# Interface mutations in a minibinder against a DUF4258 domain-containing protein

The target is the DUF4258 domain-containing protein from Turneriella parva.

Target sequence: MDEKRFEFSGHAIRRMFEREISVNDVKQAVKANEVIAAYPDDKPLPSRLLFHRGKTGVTHVIAAFDAEHNSEIIISVYRPDPLLWDETLRQRK

Starting binder sequence: DERRKKILKKLLKILKKSGKIESKKAKKFAEKQVDEIAENNTIVDDDKVDFVKTYSGDDFVEYLKFQ

Backbone model:
């Protein structure tokens, strides 16, 4: 069985640097796969919003799964703003 | 090795685009990520995935993608 691949965009890398989020944090979020929103109309592939609570805080990851290549494409990575998200950081206010 | 060096160069190029960086902080971050990226199953691609341009519907969803 082919292992799942991860593809990081330059945008995602720049956000990870700015937010101090590691590649390992993102891989853990994808592996845990806690989906809190779906974006089925995204092109070229549907995407989803993932939640992950790590040691340094909560990370939200937007990823699209490319089944043809067994690949997770990392579109965006950020720390959820508590002014926009409820106390669980999983639901929008 | 040559793969680590190539990845490090790519990461630093990507991070240089984010602004006027004294590159110590960017280099430190990149060096911490290189081994995780050097795994066979990880790719860094500076070419944008064209998700934002092909979906122009909900302005809030687009806002989150650019956070």
């Amino acid at each position: 069985m082919d292992e799942k691949r991860f593809e990081f965009s330059g945008h995602a890398i720049r956000r990870m640097f700015e937010r101090e989020i590691s590649v390992n944090d993102v891989k853990q979020a994808v592996k845990a796969n806690e989906v809190i929103a779906a974006y089925p109309d995204d092109k070229p592939l549907p995407s989803r919003l993932l939640f992950h609570r790590g040691k340094t805080g909560v990370t939200h990851v937007i990823a699209a799964f490319d089944a043809e290549h067994n690949s997770e494409i990392i579109i965006s990575v950020y720390r959820p703003d508590p002014l926009l998200w409820d106390e669980t950081l999983r639901q929008r206010k | 090795d040559e793969r680590r060096k190539k990845i490090l160069k790519k990461l630093l190029k990507i991070l240089k685009k984010s602004g006027k960086i004294e590159s110590k902080k960017a280099k430190k971050f990149a060096e911490k990520q290189v081994d995780e990226i050097a795994e066979n199953n990880t790719i860094v691609d500076d070419d944008k995935v064209d998700f934002v341009k092909t979906y122009s519907g909900d302005d809030f969803v687009e806002y989150l993608k650019f956070q």

All structures and binding outcomes described here are computed predictions, and none has been measured.

## The first two helices and the strand

The first variant combines L11->F in binder helix 1 with F29->P in helix 2. In the starting design, L11 rests against target I13, and F29 against target M16 and F17. Computed binding goes down sharply, and the starting design remains the running best. The variant cannot be placed reliably on the target, so its contacts are unknown. Proline may disrupt helix 2, and phenylalanine may crowd position 11, but their effects cannot be separated.

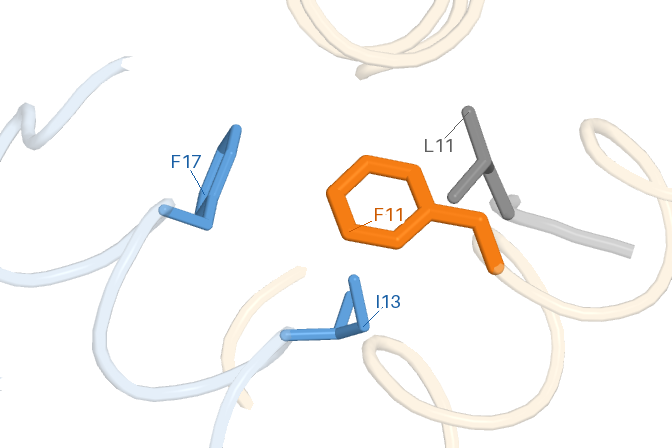
L11->F beside target I13 and F17, with the old side chain in gray, the new one in orange and target residues in blue. Dashes in these pictures mark polar contacts in a single prediction; some don't hold up in repeat predictions, and the text doesn't count them.

N41->S alters the binder's strand, where N41 hydrogen-bonds to the backbone of target K4 and pairs with target F6 through its main chain. The mutation is predicted to be advantageous and enters the running best. S41 lies against target F6 and F8, while binder N40 takes over the backbone bond to F6. Binder T42 gives up its packing against target F8 and its hydrogen bond to target K27. The strand appears to slip by one residue, perhaps because a small side chain fits well beside the aromatic rings.

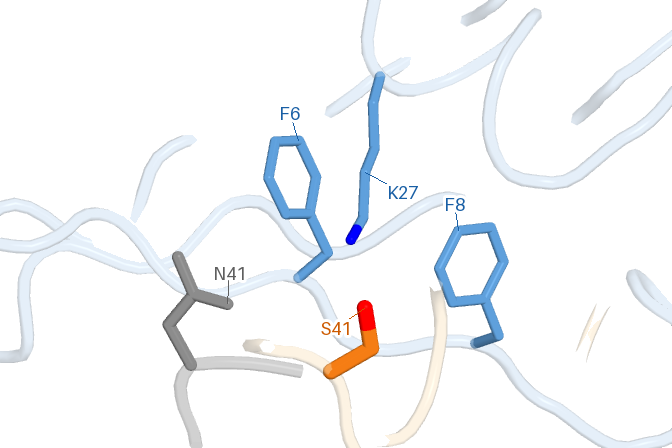
N41->S near target F6, F8 and K27, with the old binder overlaid on the new pose.

## Helix 3 and positions on either side

In binder helix 3, D46->T replaces an aspartate that forms a salt bridge with target R14 and hydrogen bonds to the backbone of target G10 and H11. Computed binding goes down, so D46 stays. T46 makes no lasting contact with the target. A neutral, branched side chain probably cannot stand in for a carboxylate that both accepts backbone hydrogen bonds and pairs with arginine.

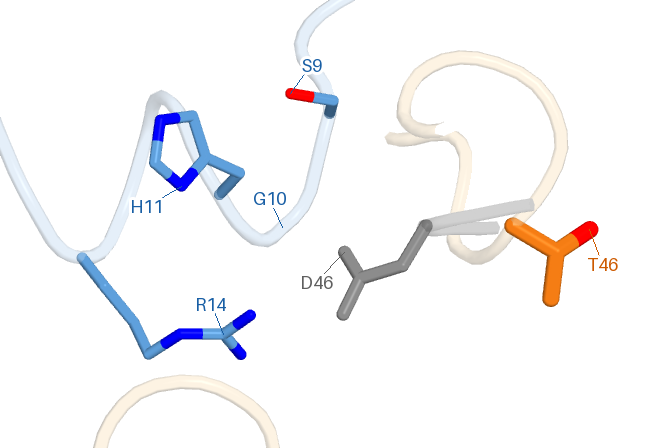
D46->T with target S9, G10, H11 and R14.

The next variant pairs I37->L in helix 2 with K53->F in helix 3, where the original residues touch target V23 and I75, respectively. The pair is predicted to be damaging and is dropped. Both contacts survive, and L37 also reaches target F8. However, the salt bridge from binder K48 to target E7 disappears, as does the packing of binder I43 against target I13. Such indirect losses may outweigh the gain, although this variant alone cannot assign them to either mutation.

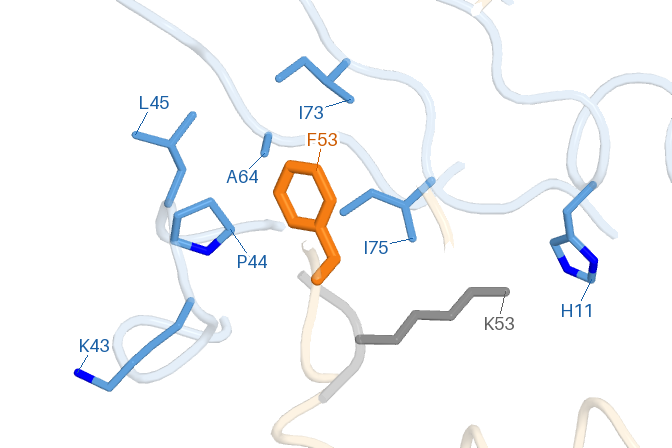
K53->F among target residues including P44, A64, I73 and I75.

I21->L changes a helix 2 residue that has no consistent target contact in the running best. Computed binding is essentially unchanged, and I21 is retained. Leucine likewise stays off the target, which probably explains why exchanging these similar side chains matters little.

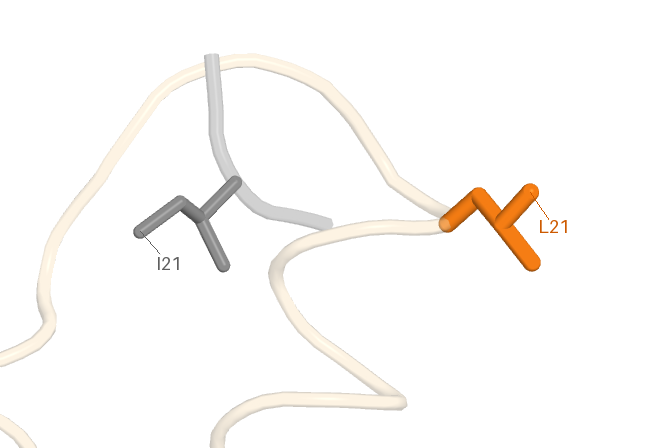
I21->L, with the old binder overlaid on the new pose and no target residue near enough to draw.

V49->Y and V52->I together enlarge two valines of helix 3. V49 touches target S9, while V52 sits against target P44 and I75. The combination is predicted to be tolerated, with no clear gain, and is not carried forward. The binder shifts on the target: Y49 hydrogen-bonds to target E7 and lies against E7, P44 and I73, while I52 now meets target S9. Binder F60 and L64 lose contacts with target R92 and S76, respectively, so gains around the tyrosine may be offset in helix 4.

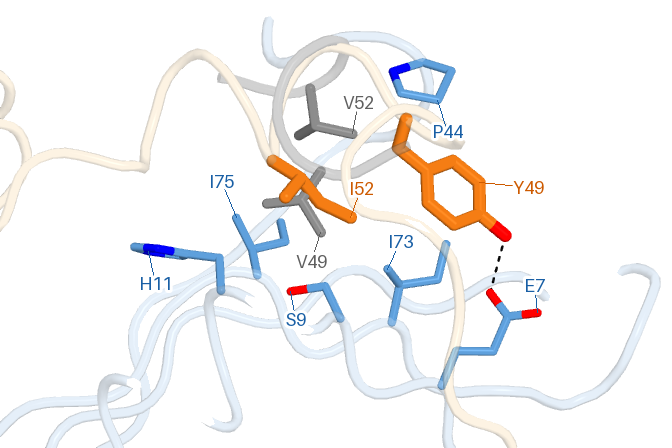
V49->Y and V52->I near target E7, S9, P44, I73 and I75, with the old binder overlaid on the new pose.

Another variant joins S41->A, at the strand position facing target F6 and F8, with V52->E, at the position facing target P44 and I75. Computed binding holds level, leaving the running best as it is. A41 keeps both aromatic contacts and adds a main-chain hydrogen bond to target R5, consistent with small size mattering more than the serine hydroxyl. E52 trades the valine's packing for a backbone bond to target K43. New contacts from binder F51 to target L45 and I73 may compensate.

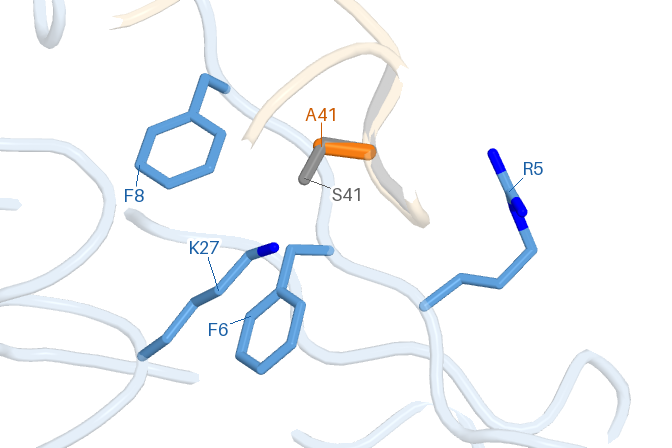
S41->A with target R5, F6, F8 and K27.

V52->I returns, now with F66->N in helix 4. V52 contacts target P44 and I75, whereas F66 only grazes target H11 and R15. Computed binding goes up, and both mutations join N41->S in the running best. I52 nestles against target A64, I73 and I75. N66 remains peripheral, but the backbone of neighbouring Q67 gains a hydrogen bond to target H11. Fuller packing of the hydrophobic patch is a plausible cause. Neither mutation is tested alone, however, and I52 sat differently and brought no net gain alongside Y49.

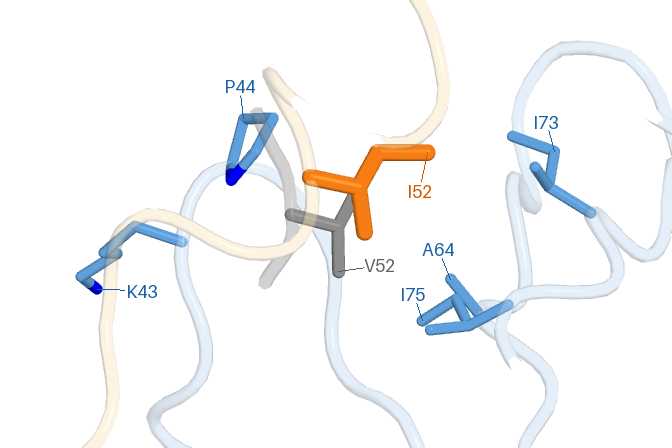
V52->I with target K43, P44, A64, I73 and I75.

## The C-terminal region and the flanking helices

D58->E lengthens an acidic residue in the binder loop before helix 4, where D58 just brushes target R92. The change is predicted to be damaging and is not kept. E58 finds no stable partner, binder Q67 loses its bond to target H11, and binder L15 loses contact with target I13. The local contacts do not explain the decline.

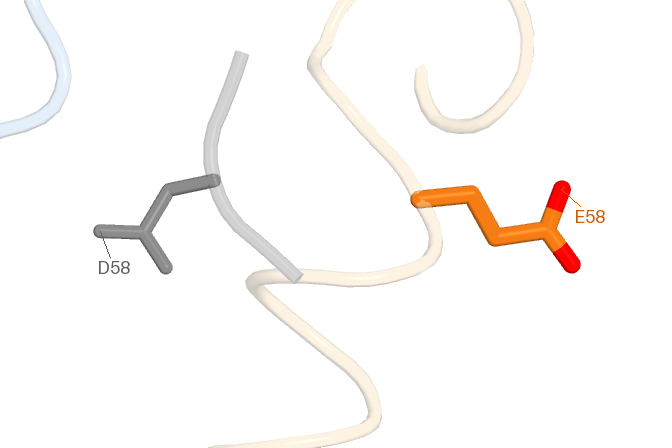
D58->E, with the old binder overlaid on the new pose and no target residue within drawing range.

E36->Y and F60->I alter helices 2 and 4. Binder E36 lies against target V23 and N24 and forms a salt bridge with target K27, while F60 packs against target W85 and R92. With both replaced, computed binding goes down, and neither mutation is adopted. Y36 preserves the packing and a main-chain hydrogen bond to K27 but cannot supply the charge, and I60 falls out of contact. The lost salt bridge, the lost aromatic surface or both could be responsible.

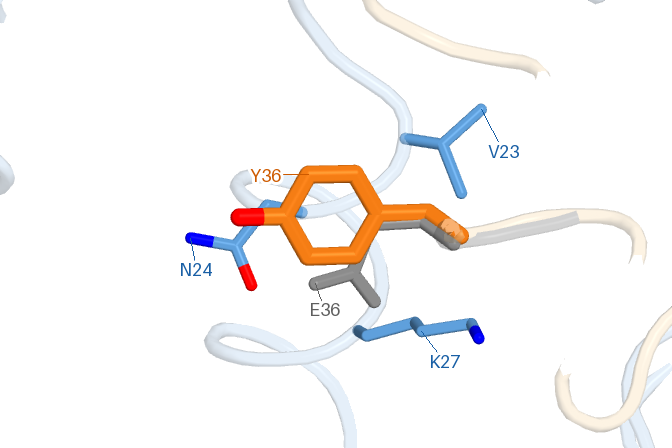
E36->Y with target V23, N24 and K27.

A38->V in helix 2 is combined with Q67->N at the binder's C terminus. A38 has no regular target partner, whereas Q67 rests on target Y78 and bonds through its backbone to target H11. This variant is predicted to be damaging and is set aside. V38 remains off the target, and N67 retains neither interaction, only skimming target R15. The shorter amide may fail to reach Y78, although an indirect effect of the valine cannot be excluded.

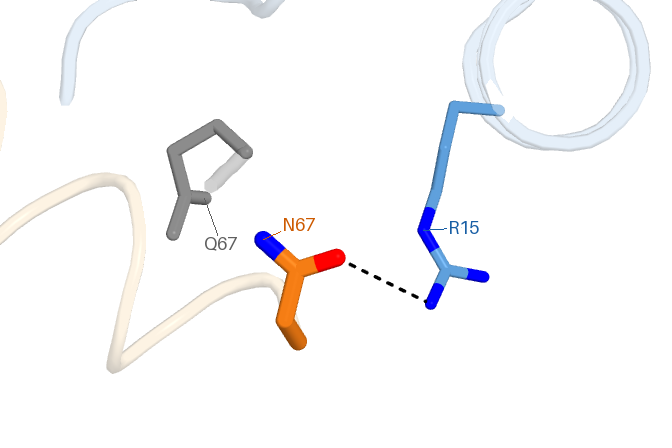
Q67->N near target R15, with the old binder overlaid on the new pose.

I37->L is next made alone, at the helix 2 position touching target V23. Computed binding stays about the same, so the running best keeps I37. Leucine again reaches target F8 as well as V23, while binder E39 exchanges its salt bridge with target K27 for a backbone hydrogen bond. This neutral result points to K53->F as the likelier liability in the earlier pairing, though the surrounding sequence has since changed.

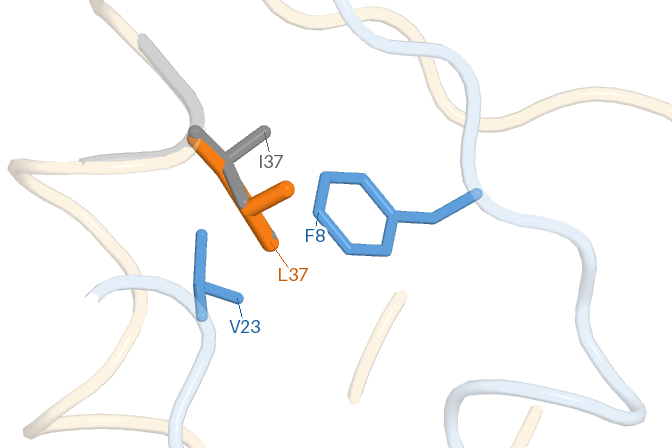
I37->L with target F8 and V23.

I52->M and Q67->H replace the isoleucine facing target A64, I73 and I75 and the glutamine contacting target H11 and Y78. Together they are predicted to be damaging, and both are discarded. M52 keeps A64 and I75 but misses I73, and H67 has no persistent contact. Flexible methionine may fill the patch less well than branched isoleucine, or the cost may come from the released terminus.

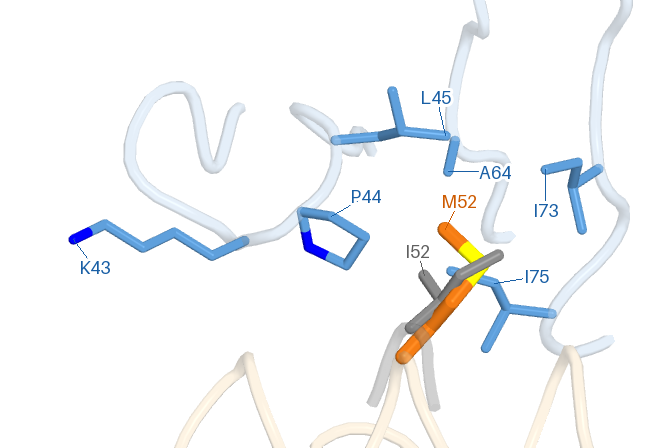
I52->M among target residues including P44, A64, I73 and I75.

Y55->P, at a binder loop position that lightly touches target D42, is paired with Q67->N, again replacing the partner of target H11 and Y78. Computed binding goes down, and the running best stands. In a shifted pose, P55 meets target Y39 and N67 only grazes target R15. Binder I52, K53 and F60 lose their respective contacts with target I73, I75 and W85. Proline may redirect the loop between helices 3 and 4, but the shortened residue 67 could also account for the decline.

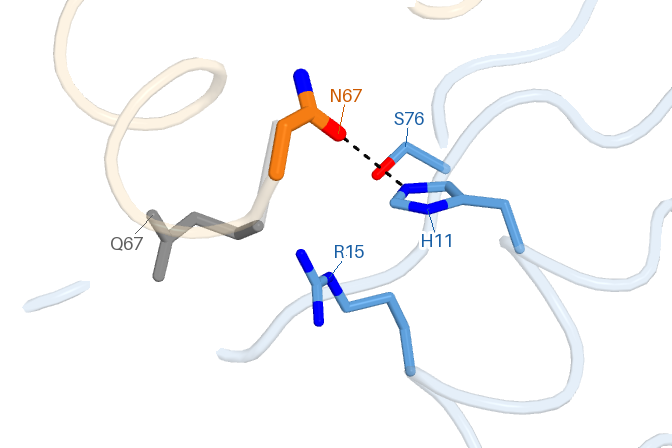
Q67->N near target H11, R15 and S76, with the old binder overlaid on the new pose.

K53->F is then combined with Y63->I in helix 4. K53 lies along target I75, and Y63 makes only marginal contact with target L84. The prediction is that the pair is damaging, so it is not retained. F53 still touches I75, and I63 gains target Y78 and W85. Against this, binder I52 and K65 lose their packing with target I73 and I75, respectively, and binder L64 loses its backbone bond to target S76. The new side chains may unsettle their neighbours, with neither one singled out.

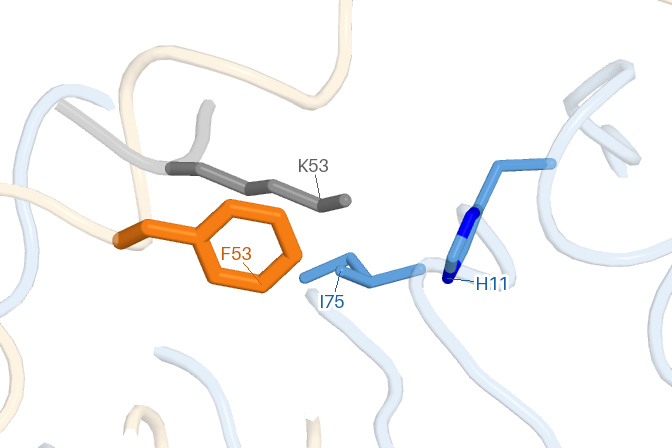
K53->F with target H11 and I75.

F60->Y adds a hydroxyl to the binder ring that sits against target W85 and R92. Computed binding goes down, and F60 is kept. Y60 leaves those partners to lie against target Y39 and hydrogen-bond to target D42. In helix 3, V49 and K53 lose target I75, and I52 loses target I73. The hydroxyl probably draws the ring toward a polar partner at the expense of more useful packing.

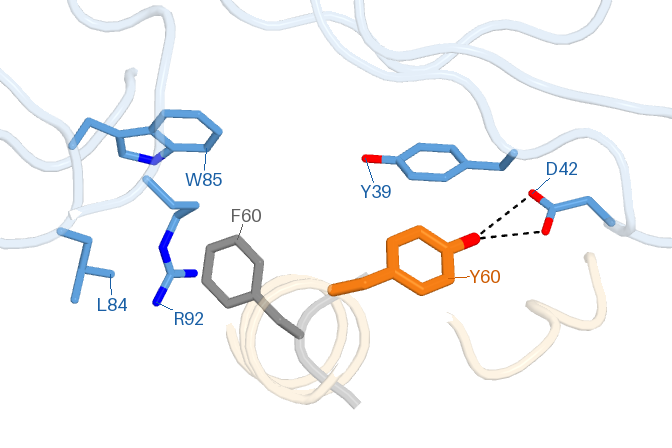
F60->Y with target Y39, D42, L84, W85 and R92.

## The interface as a whole

The best design overall carries N41->S, V52->I and F66->N. Its computed binding is far above that of the starting design, and its interface is predicted with confidence.

Final binder sequence: DERRKKILKKLLKILKKSGKIESKKAKKFAEKQVDEIAENSTIVDDDKVDFIKTYSGDDFVEYLKNQ

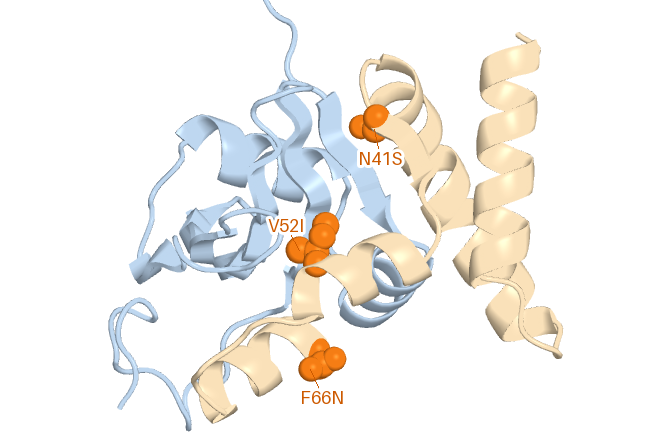
The whole final complex, with the target in pale blue, the binder in pale orange and side chains that differ from the start as orange spheres.

The predictions favor a binder strand that pairs with the backbone of target F6 and F8 and has a small residue at position 41. They favor aspartate at 46, facing target G10, H11 and R14, and phenylalanine at 60, against target W85 and R92. Paired mutations lend less direct support to isoleucine at 52 on target A64, I73 and I75, accompanied by N66, and to keeping glutamate at 36 by target K27 and glutamine at 67 by target Y78. Hydrophobic binder residues L11, I14, L15 and F29 cover the target helix bearing I13, M16 and F17.

The predictions disfavor D46->T, D58->E and F60->Y individually, along with every tested combination that introduces proline, puts phenylalanine at 53 or replaces Q67. Leucine is tolerated at 21 and 37. Overall, they favor modest changes in side-chain fit that keep the strand, helix 3 and helix 4 engaged together, since a new contact often comes at the cost of others.